# Shaping a nanobody against 6-carboxy-5,6,7,8-tetrahydropterin synthase

The starting design is a 124-residue nanobody that rests all three of its binding loops (CDRs) against bacterial 6-carboxy-5,6,7,8-tetrahydropterin synthase.

Target sequence: MLTCIKEYKDIPFAHRQYRHEGHCAFIHGHNWNIKITFKAATLDQSGFVMDFGKLKPIRNWIDHHLDHACLLSSNDPLLDTLLAFNQQHHVFKLLVLEDVSCEGLAQHLWQVFSSILQQETGGRVAIHSIEVFENKSNAVVFTPQGVQG

Starting design: QVQLVESGGGLVQAGDSLTLSCAASGRHLKYYSYGWFRQHPGKEREFVASISSSGDLTYYADSVKGRFTISRDDVKNMVYLQMNSLKPEDTAVYYCAAALGDLLSSNEESYKYWGQGTQVTVSS

The predicted pose of the binder on its target:
Amino acid sequence: MLTCIKEYKDIPFAHRQYRHEGHCAFIHGHNWNIKITFKAATLDQSGFVMDFGKLKPIRNWIDHHLDHACLLSSNDPLLDTLLAFNQQHHVFKLLVLEDVSCEGLAQHLWQVFSSILQQETGGRVAIHSIEVFENKSNAVVFTPQGVQG
Amino acid sequence: QVQLVESGGGLVQAGDSLTLSCAASGRHLKYYSYGWFRQHPGKEREFVASISSSGDLTYYADSVKGRFTISRDDVKNMVYLQMNSLKPEDTAVYYCAAALGDLLSSNEESYKYWGQGTQVTVSS
């Protein structure tokens, strides 16, 4: 089993962890890093685990949905108010998820990027882990248990 | 929660066109991604098409590329599957599915909400 790594650095986006005590309950942002460790049992025709030139769909998803975004939880009691404000004033690039913590985002990205890899590689390449860094010191690592989620 | 109801299925001849509709109800529907899946008799459900919550990204199974088009209307809360040049192998129960976020997924386990399906039968 061989692995390779791609990291996407300095992606600016904000979130609100509405159930948290203290600063995380404010809308706040980080320069996030996302590190994907790929795995494959077999190499492609060029001898690669994952041809990095074929990662554009992942980059496109990040650019369209995370870059300069504000992540809000579908369970946030203020969601309706913030959505109405944004419908009128257009100040947020919104992504609405069930869980916008670092942990929730890591699991969501695993689902999104695994689907992209299935389409691009026919299932030959899988994700060993996704690491989501909110800064240099704090990260969450999601490692799937081998069950396709 | 989100509820999905498919319609527009029926019996058609090979080469015909058919439009499937999926009526979505619930809260915050424009933030959902949608997919169409189909299940052939005696087989597992397979991916057909998906559309992002913004509507700007779509994915298609290779078997339907160029023939099927997924679209969404967030004013009417409808998702459509335009099916052209239908073949007997397109005969299946077609299901609409929804997931929160901009999920472009061919994996049925990524979708939380499902319709009950509509039958499409294509005769030769």
């Amino acid at each position: 089993m061989l692995t390779c790594i791609k990291e996407y650095k300095d992606i600016p986006f904000a979130h609100r962890q509405y159930r948290h005590e203290g600063h995380c309950a404010f809308i706040h942002g980080h320069n996030w890093n996302i590190k994907i460790t790929f795995k494959a049992a077999t190499l492609d025709q060029s001898g690669f685990v994952m041809d990095f030139g074929k990662l554009k769909p992942i980059r496109n998803w990040i650019d369209h949905h995370l870059d300069h975004a504000c992540l809000l939880s579908s369970n946030d009691p203020l969601l309706d108010t913030l959505l109405a404000f944004n419908q009128q004033h257009h100040v947020f690039k919104l992504l609405v998820l069930e869980d916008v913590s670092c942990e929730g985002l890591a699991q969501h990205l695993w689902q999104v990027f695994s689907s992209i890899l299935q389409q691009e590689t026919g299932g030959r390449v899988a994700i060993h882990s996704i690491e989501v860094f909110e800064n240099k010191s704090n990260a969450v690592v999601f490692t799937p248990q081998g069950v396709q989620g | 929660q989100v509820q999905l109801v498919e319609s527009g299925g029926g019996l058609v001849q090979a080469g015909d066109s058919l439009t499937l509709s999926c009526a979505a109800s619930g809260r915050h529907l424009k933030y959902y991604s949608y997919g169409w899946f189909r299940q052939h008799p005696g087989k597992e459900r397979e991916f057909v098409a998906s559309i992002s919550s913004s509507g700007d990204l779509t994915y298609y199974a290779d078997s339907v590329k160029g023939r099927f088009t997924i679209s969404r209307d967030d004013v009417k809360n409808m998702v459509y599957l335009q099916m052209n040049s239908l073949k007997p192998e397109d005969t299946a129960v077609y299901y609409c599915a929804a997931a929160l976020g901009d999920l472009l997924s061919s994996n049925e386990e990524s979708y939380k909400y499902w319709g009950q399906g509509t039958q499409v039968t294509v005769s030769s």

Numbering is sequential along each chain. In CDR1, R27 and H28 engage target D80, while Y31 lies against target L83, L94 and V96. In CDR2, D56 meets target H64, and Y59 meets target I116 and Q119. CDR3 sets L100 against target V96 and L97, D102 against target W61 and H65, and L103 against target Q111 and V112, while K112 pairs with target E98.

Every structure and outcome here is computed, not measured in a laboratory. Each variant makes replacements in the baseline, the best binder design so far, and is compared with it.

## The later part of CDR3

Does N107->Q bring about stronger predicted binding than the baseline's?

Prediction: No, binding roughly matches the baseline. Glutamine adds one carbon of reach to the same amide group, but neither residue keeps a lasting contact with the target. N107 stays.

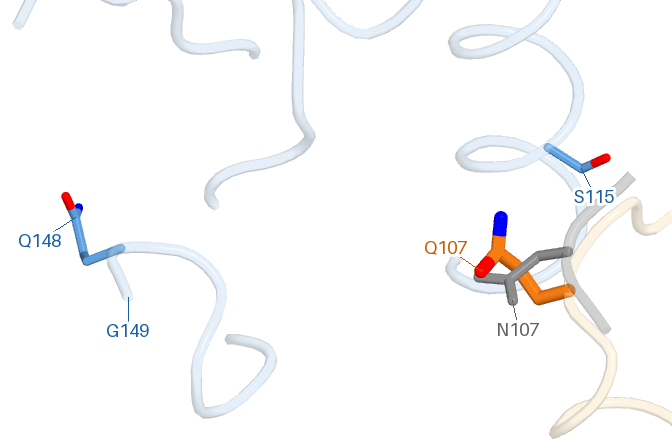
N107->Q near target S115, Q148 and G149, with the old side chain gray, the new one orange and target residues blue. Each close-up shows one of several predicted models, with close polar atoms joined by dashes; the discussion ignores those that don't recur across predictions.

Is binding expected to get worse or better with K112->Y?

Prediction: Worse, most likely. Lysine forms a salt bridge with target E98, and the variant cannot be placed reliably on the target. Losing the positive charge is a plausible cause. K112 stays.

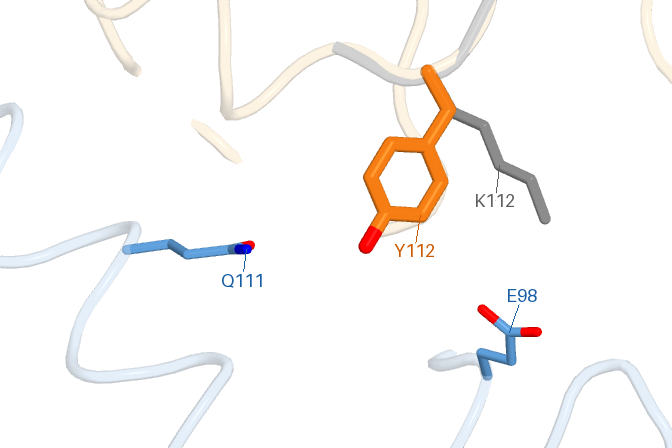
K112->Y laid onto the baseline's pose, near target E98 and Q111.

## CDR1 together with CDR3

What is the expected outcome of combining H28->Y, Y31->W and L103->F?

Prediction: Likely comparable to the baseline. Y28 keeps histidine's contacts with target D80 and L83 and adds S74 and L79. W31 adds target L95, and F103 meets the same partners as leucine. The binder shifts, gaining hydrogen bonds to target Q118 and Q119 but losing one to W61. Gains and losses may cancel, and the variant is set aside.

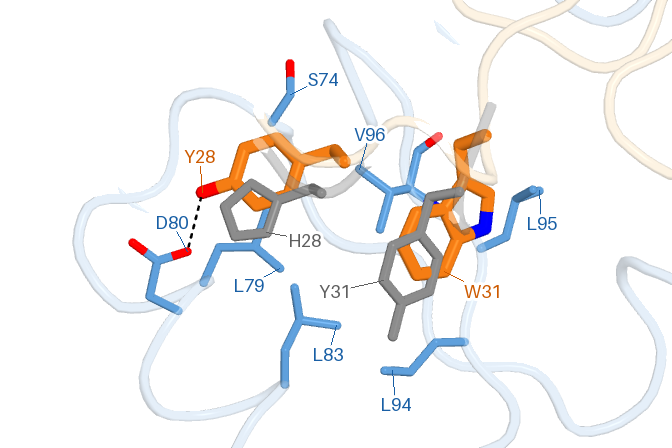
H28->Y and Y31->W with target S74, L79, D80, L83 and L94 to V96.

Do Y31->L, S105->Q and N107->H together reduce predicted binding?

Prediction: Yes, they reduce it. In the baseline, Y31 covers target L83, L94 and V96, S105 grazes target S115, and N107 has no regular partner. The variant's position is uncertain. Removing a ring from that hydrophobic patch may matter, but no replacement can be singled out. None is kept.

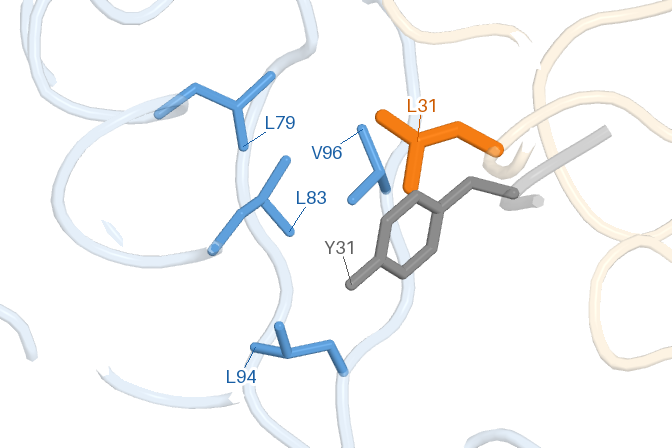
Y31->L with target L79, L83, L94 and V96.

Is the design predicted to bind worse after H28->Y, Y31->W and L104->I?

Prediction: No, it binds better. Y28 again adds target S74 and L79 while hydrogen-bonding to D80. W31 covers target L94 and V96, though no longer L83. Where L104 only brushes target V112 and S115, I104 makes a backbone hydrogen bond with S115. Broader coverage and the new bond may both help, so credit belongs to the set. All three enter the baseline.

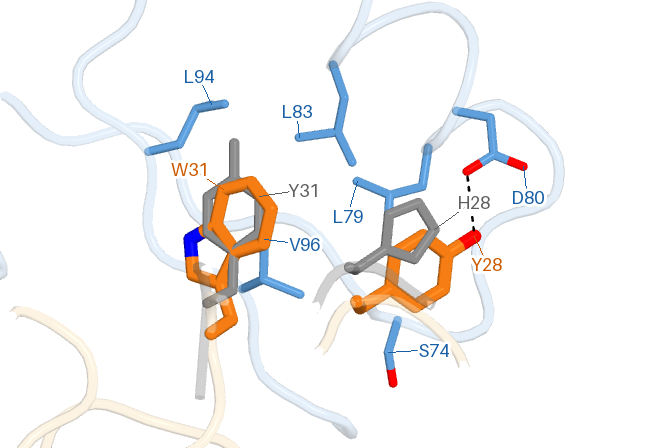
H28->Y and Y31->W with target S74, L79, D80, L83, L94 and V96.

## The early part of CDR3, and CDR2

Does D102->R bring about stronger predicted binding?

Prediction: No, binding weakens sharply. D102 has a backbone hydrogen bond with target W61 and a hydrogen bond with target H65. With arginine, no dependable arrangement emerges, perhaps because a long, positive side chain suits these rings poorly. D102 stays.

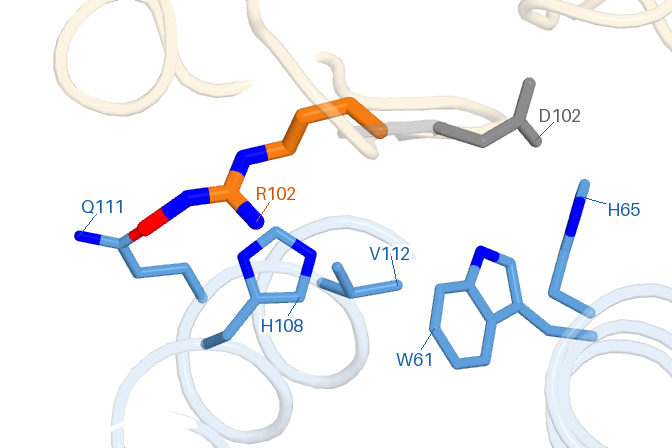
D102->R with target W61, H65, H108, Q111 and V112.

Is binding expected to get worse or better with G101->K?

Prediction: Much worse, most likely. G101 skims target V96, L97 and H108, and the lysine variant finds no clear seat. There may be no room for a side chain, or the loop may need glycine's backbone freedom. G101 stays.

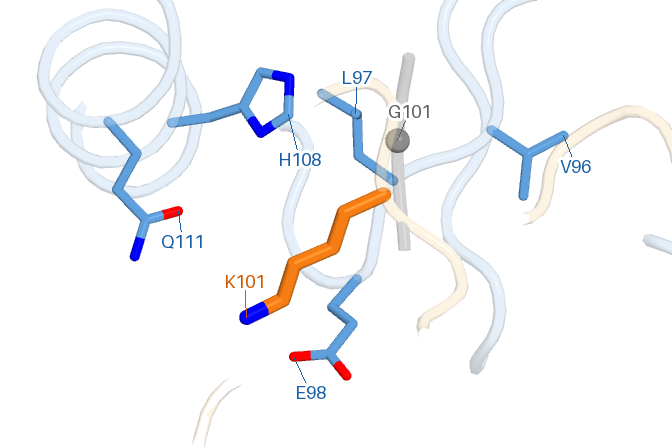
G101->K with target V96, L97, E98, H108 and Q111.

What is the expected outcome of combining D56->L, L100->M and S105->Q?

Prediction: Likely impaired relative to the baseline. L100 lies against target V96, L97 and E98, whereas D56 and S105 only graze target H64 and S115, respectively. The variant's placement is unresolved, so the contacts cannot identify the cause. None is kept.

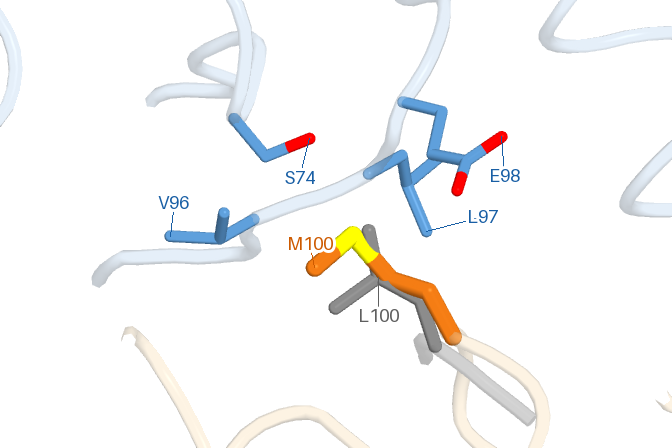
L100->M with target S74, V96, L97 and E98.

## Around target D80 and along the Q111 helix

Does Y28->R reduce predicted binding?

Prediction: Yes, it reduces it greatly. Y28 spans target S74, L79, D80 and L83. Arginine could in principle pair with that aspartate, yet the variant has no reliable fit. The neighboring leucines may favor an uncharged partner. Y28 stays.

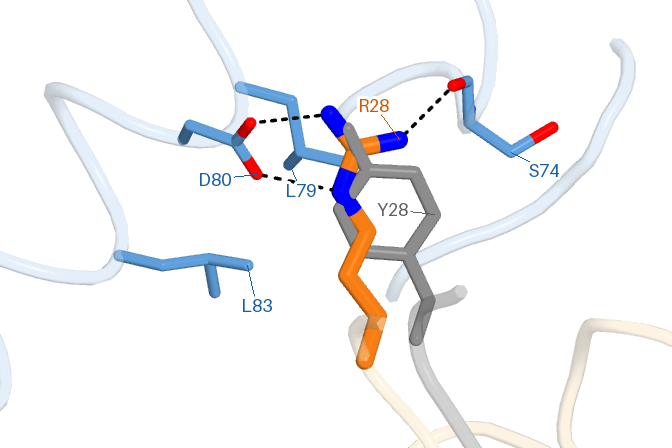
Y28->R with target S74, L79, D80 and L83.

Is the design predicted to bind worse after L103->F alone?

Prediction: No, it binds better. Leucine touches target V112, while the ring lies against Q111. Binder L57 gains contact with target S115, I116 and Q119, although binder D102 loses target H65. The benefit may come from reseating along the helix. This replacement was part of an earlier neutral combination, so context may matter. F103 joins the baseline.

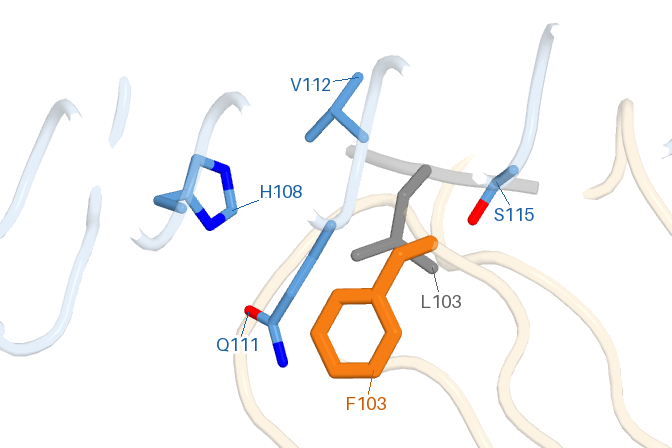
L103->F with target H108, Q111, V112 and S115.

Do Y28->R, Y59->D and I104->P together bring about stronger predicted binding?

Prediction: No, binding weakens severely. The variant removes the rings beside target D80 and Q118 and cannot be positioned with confidence. Proline also constrains the backbone where I104 hydrogen-bonds with target S115. Y28->R is harmful alone, so the share of the other two is unknown. None is kept.

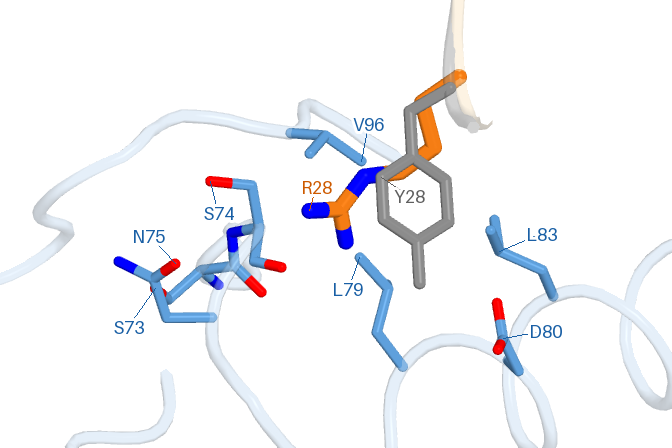
Y28->R laid onto the baseline's pose, near target S74, L79, D80 and L83.

## Around target W61 and I116

Is binding expected to get worse or better with D102->W?

Prediction: Better, most likely. Aspartate offers a hydrogen bond to target W61, whereas tryptophan nestles against W61, V112 and I116. Covering this hydrophobic surface apparently outweighs two losses: binder L57's contact with target I116 and binder K112's salt bridge with target E98. W102 joins the baseline.

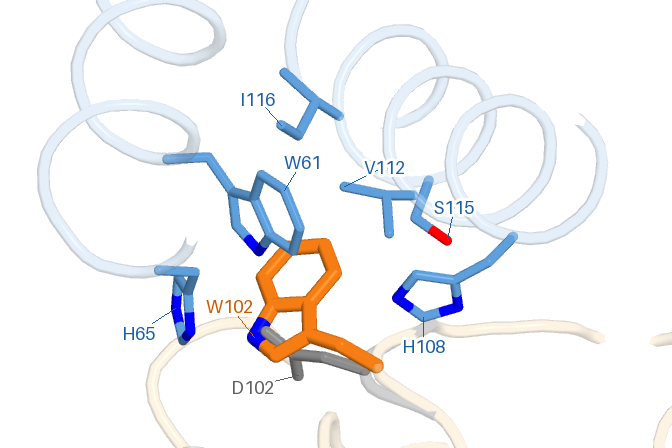
D102->W with target W61, H65, V112 and I116.

What is the expected outcome of L57->F?

Prediction: Likely impaired relative to the baseline. Leucine touches target S115 and Q119; phenylalanine keeps Q119 but trades S115 for I116. That exchange does not clearly explain the decline, though the ring may fit less comfortably. L57 stays.

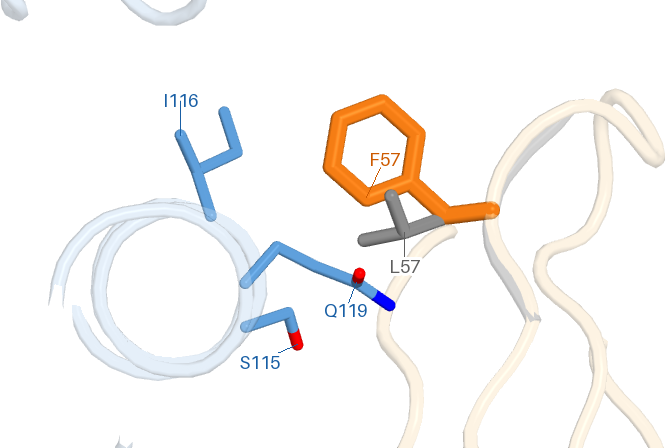
L57->F with target S115, I116 and Q119.

Does W102->V reduce predicted binding?

Prediction: Yes, it reduces it greatly. Valine touches target W61, H65 and L95 and makes backbone hydrogen bonds with W61 and H108, but gives up V112 and I116. Binder L57 also loses its contacts, and Y59 its hydrogen bond. Despite new contacts from Y59 and F103, a small hydrophobic residue seems a poor substitute for the broad ring. W102 stays.

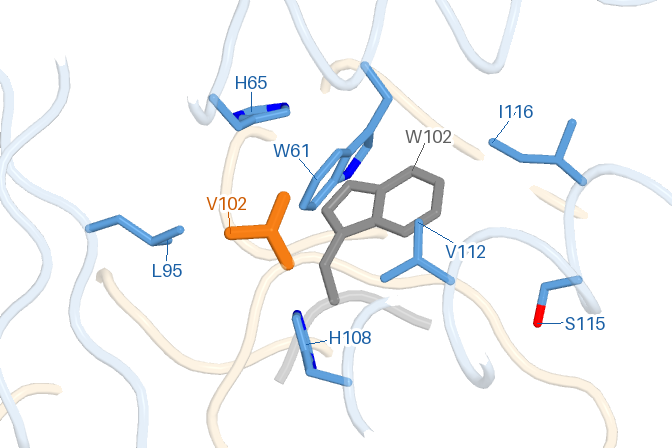
W102->V with target W61, H65, L95, H108, V112 and I116.

## Contacts at target L97, Q118 and L79

Is the design predicted to bind worse after L100->N?

Prediction: Yes, it binds far worse. L100 rests against target L97 and E98, and with asparagine the complex is poorly defined. A polar amide of similar size probably cannot replace leucine's nonpolar surface. L100 stays.

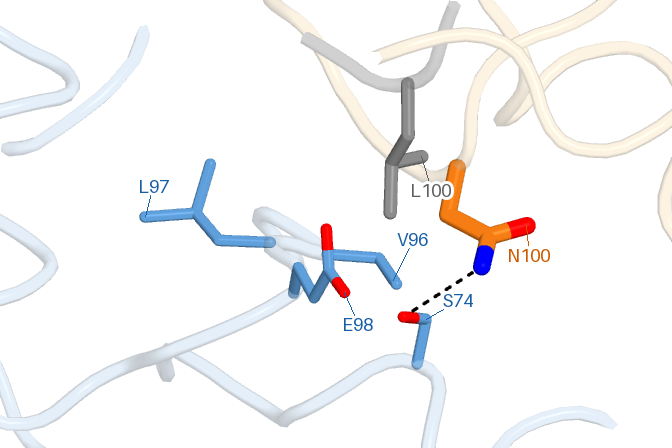
L100->N with target S74, V96, L97 and E98.

Does Y59->F bring about stronger predicted binding?

Prediction: No, binding roughly matches the baseline. Removing the hydroxyl removes the hydrogen bond to target Q118, but the ring still leans on that residue. The bond therefore seems to add little. Y59 stays.

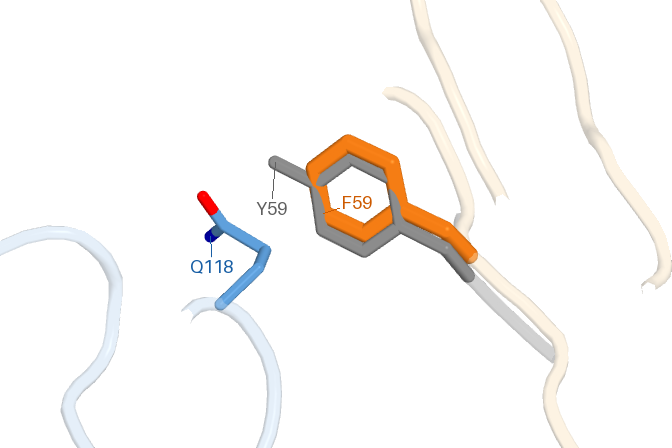
Y59->F with target Q118.

Is binding expected to get worse or better with Y59->V, L100->N and I104->K?

Prediction: Much worse, most likely. The baseline residues meet target Q118, L97 and E98, and S115 and Q119, respectively; the variant's contacts are uncertain. L100->N alone causes a large decline, so this says little about the other two. None is kept.

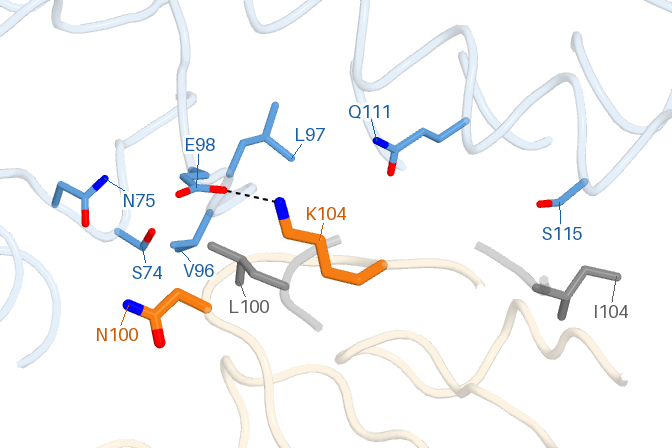
L100->N and I104->K with target V96, L97, E98, Q111 and S115.

What is the expected outcome of Y28->L?

Prediction: Likely comparable to the baseline. Leucine keeps target S74 and L79 but loses L83 and D80, including the hydrogen bond. An uncharged side chain that reaches the first pair may be enough. Y28 stays.

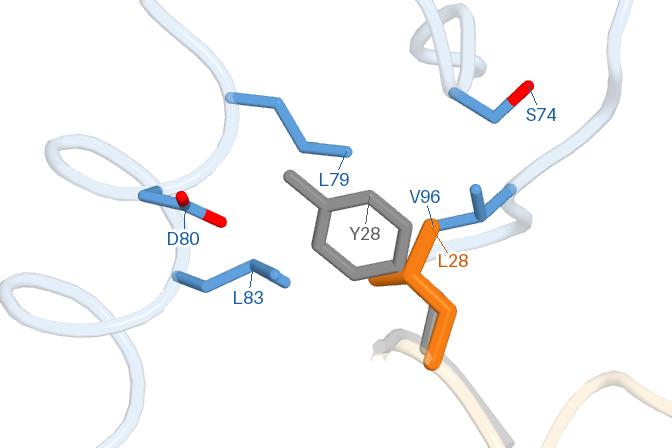
Y28->L with target S74, L79, D80 and L83.

## The whole interface

The best design carries H28->Y, Y31->W, D102->W, L103->F and L104->I. It is predicted to bind far better than the start, and its interface is modelled with confidence.

Final design: QVQLVESGGGLVQAGDSLTLSCAASGRYLKWYSYGWFRQHPGKEREFVASISSSGDLTYYADSVKGRFTISRDDVKNMVYLQMNSLKPEDTAVYYCAAALGWFISSNEESYKYWGQGTQVTVSS

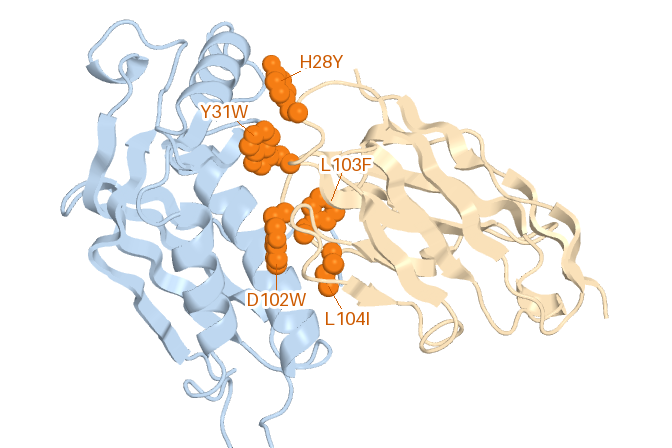
The final complex, with the target pale blue, the binder pale orange and side chains that differ from the start as orange spheres.

The predictions favor a hydrophobic, aromatic CDR3. The clearest support is for tryptophan at 102 against target W61, V112 and I116, phenylalanine at 103 against target Q111, leucine at 100 beside target L97, and glycine at 101. I104 beside target S115 and W31 over target L83, L94 and V96 are supported only as part of a combination.

In CDR1, R27 pairs with target D80, and position 28 accepts tyrosine or leucine against target S74 and L79. In CDR2, leucine is favored over phenylalanine at 57, T58 makes a backbone hydrogen bond with target Q119, and either tyrosine or phenylalanine at 59 suits target Q118.

The predictions disfavor arginine at 28 or 102, lysine at 101, asparagine at 100 and valine at 102. Tyrosine at 112 also fares poorly in the starting design, although the final design does without that position's salt bridge. Overall, they favor well-fitted nonpolar surface over any single side-chain hydrogen bond.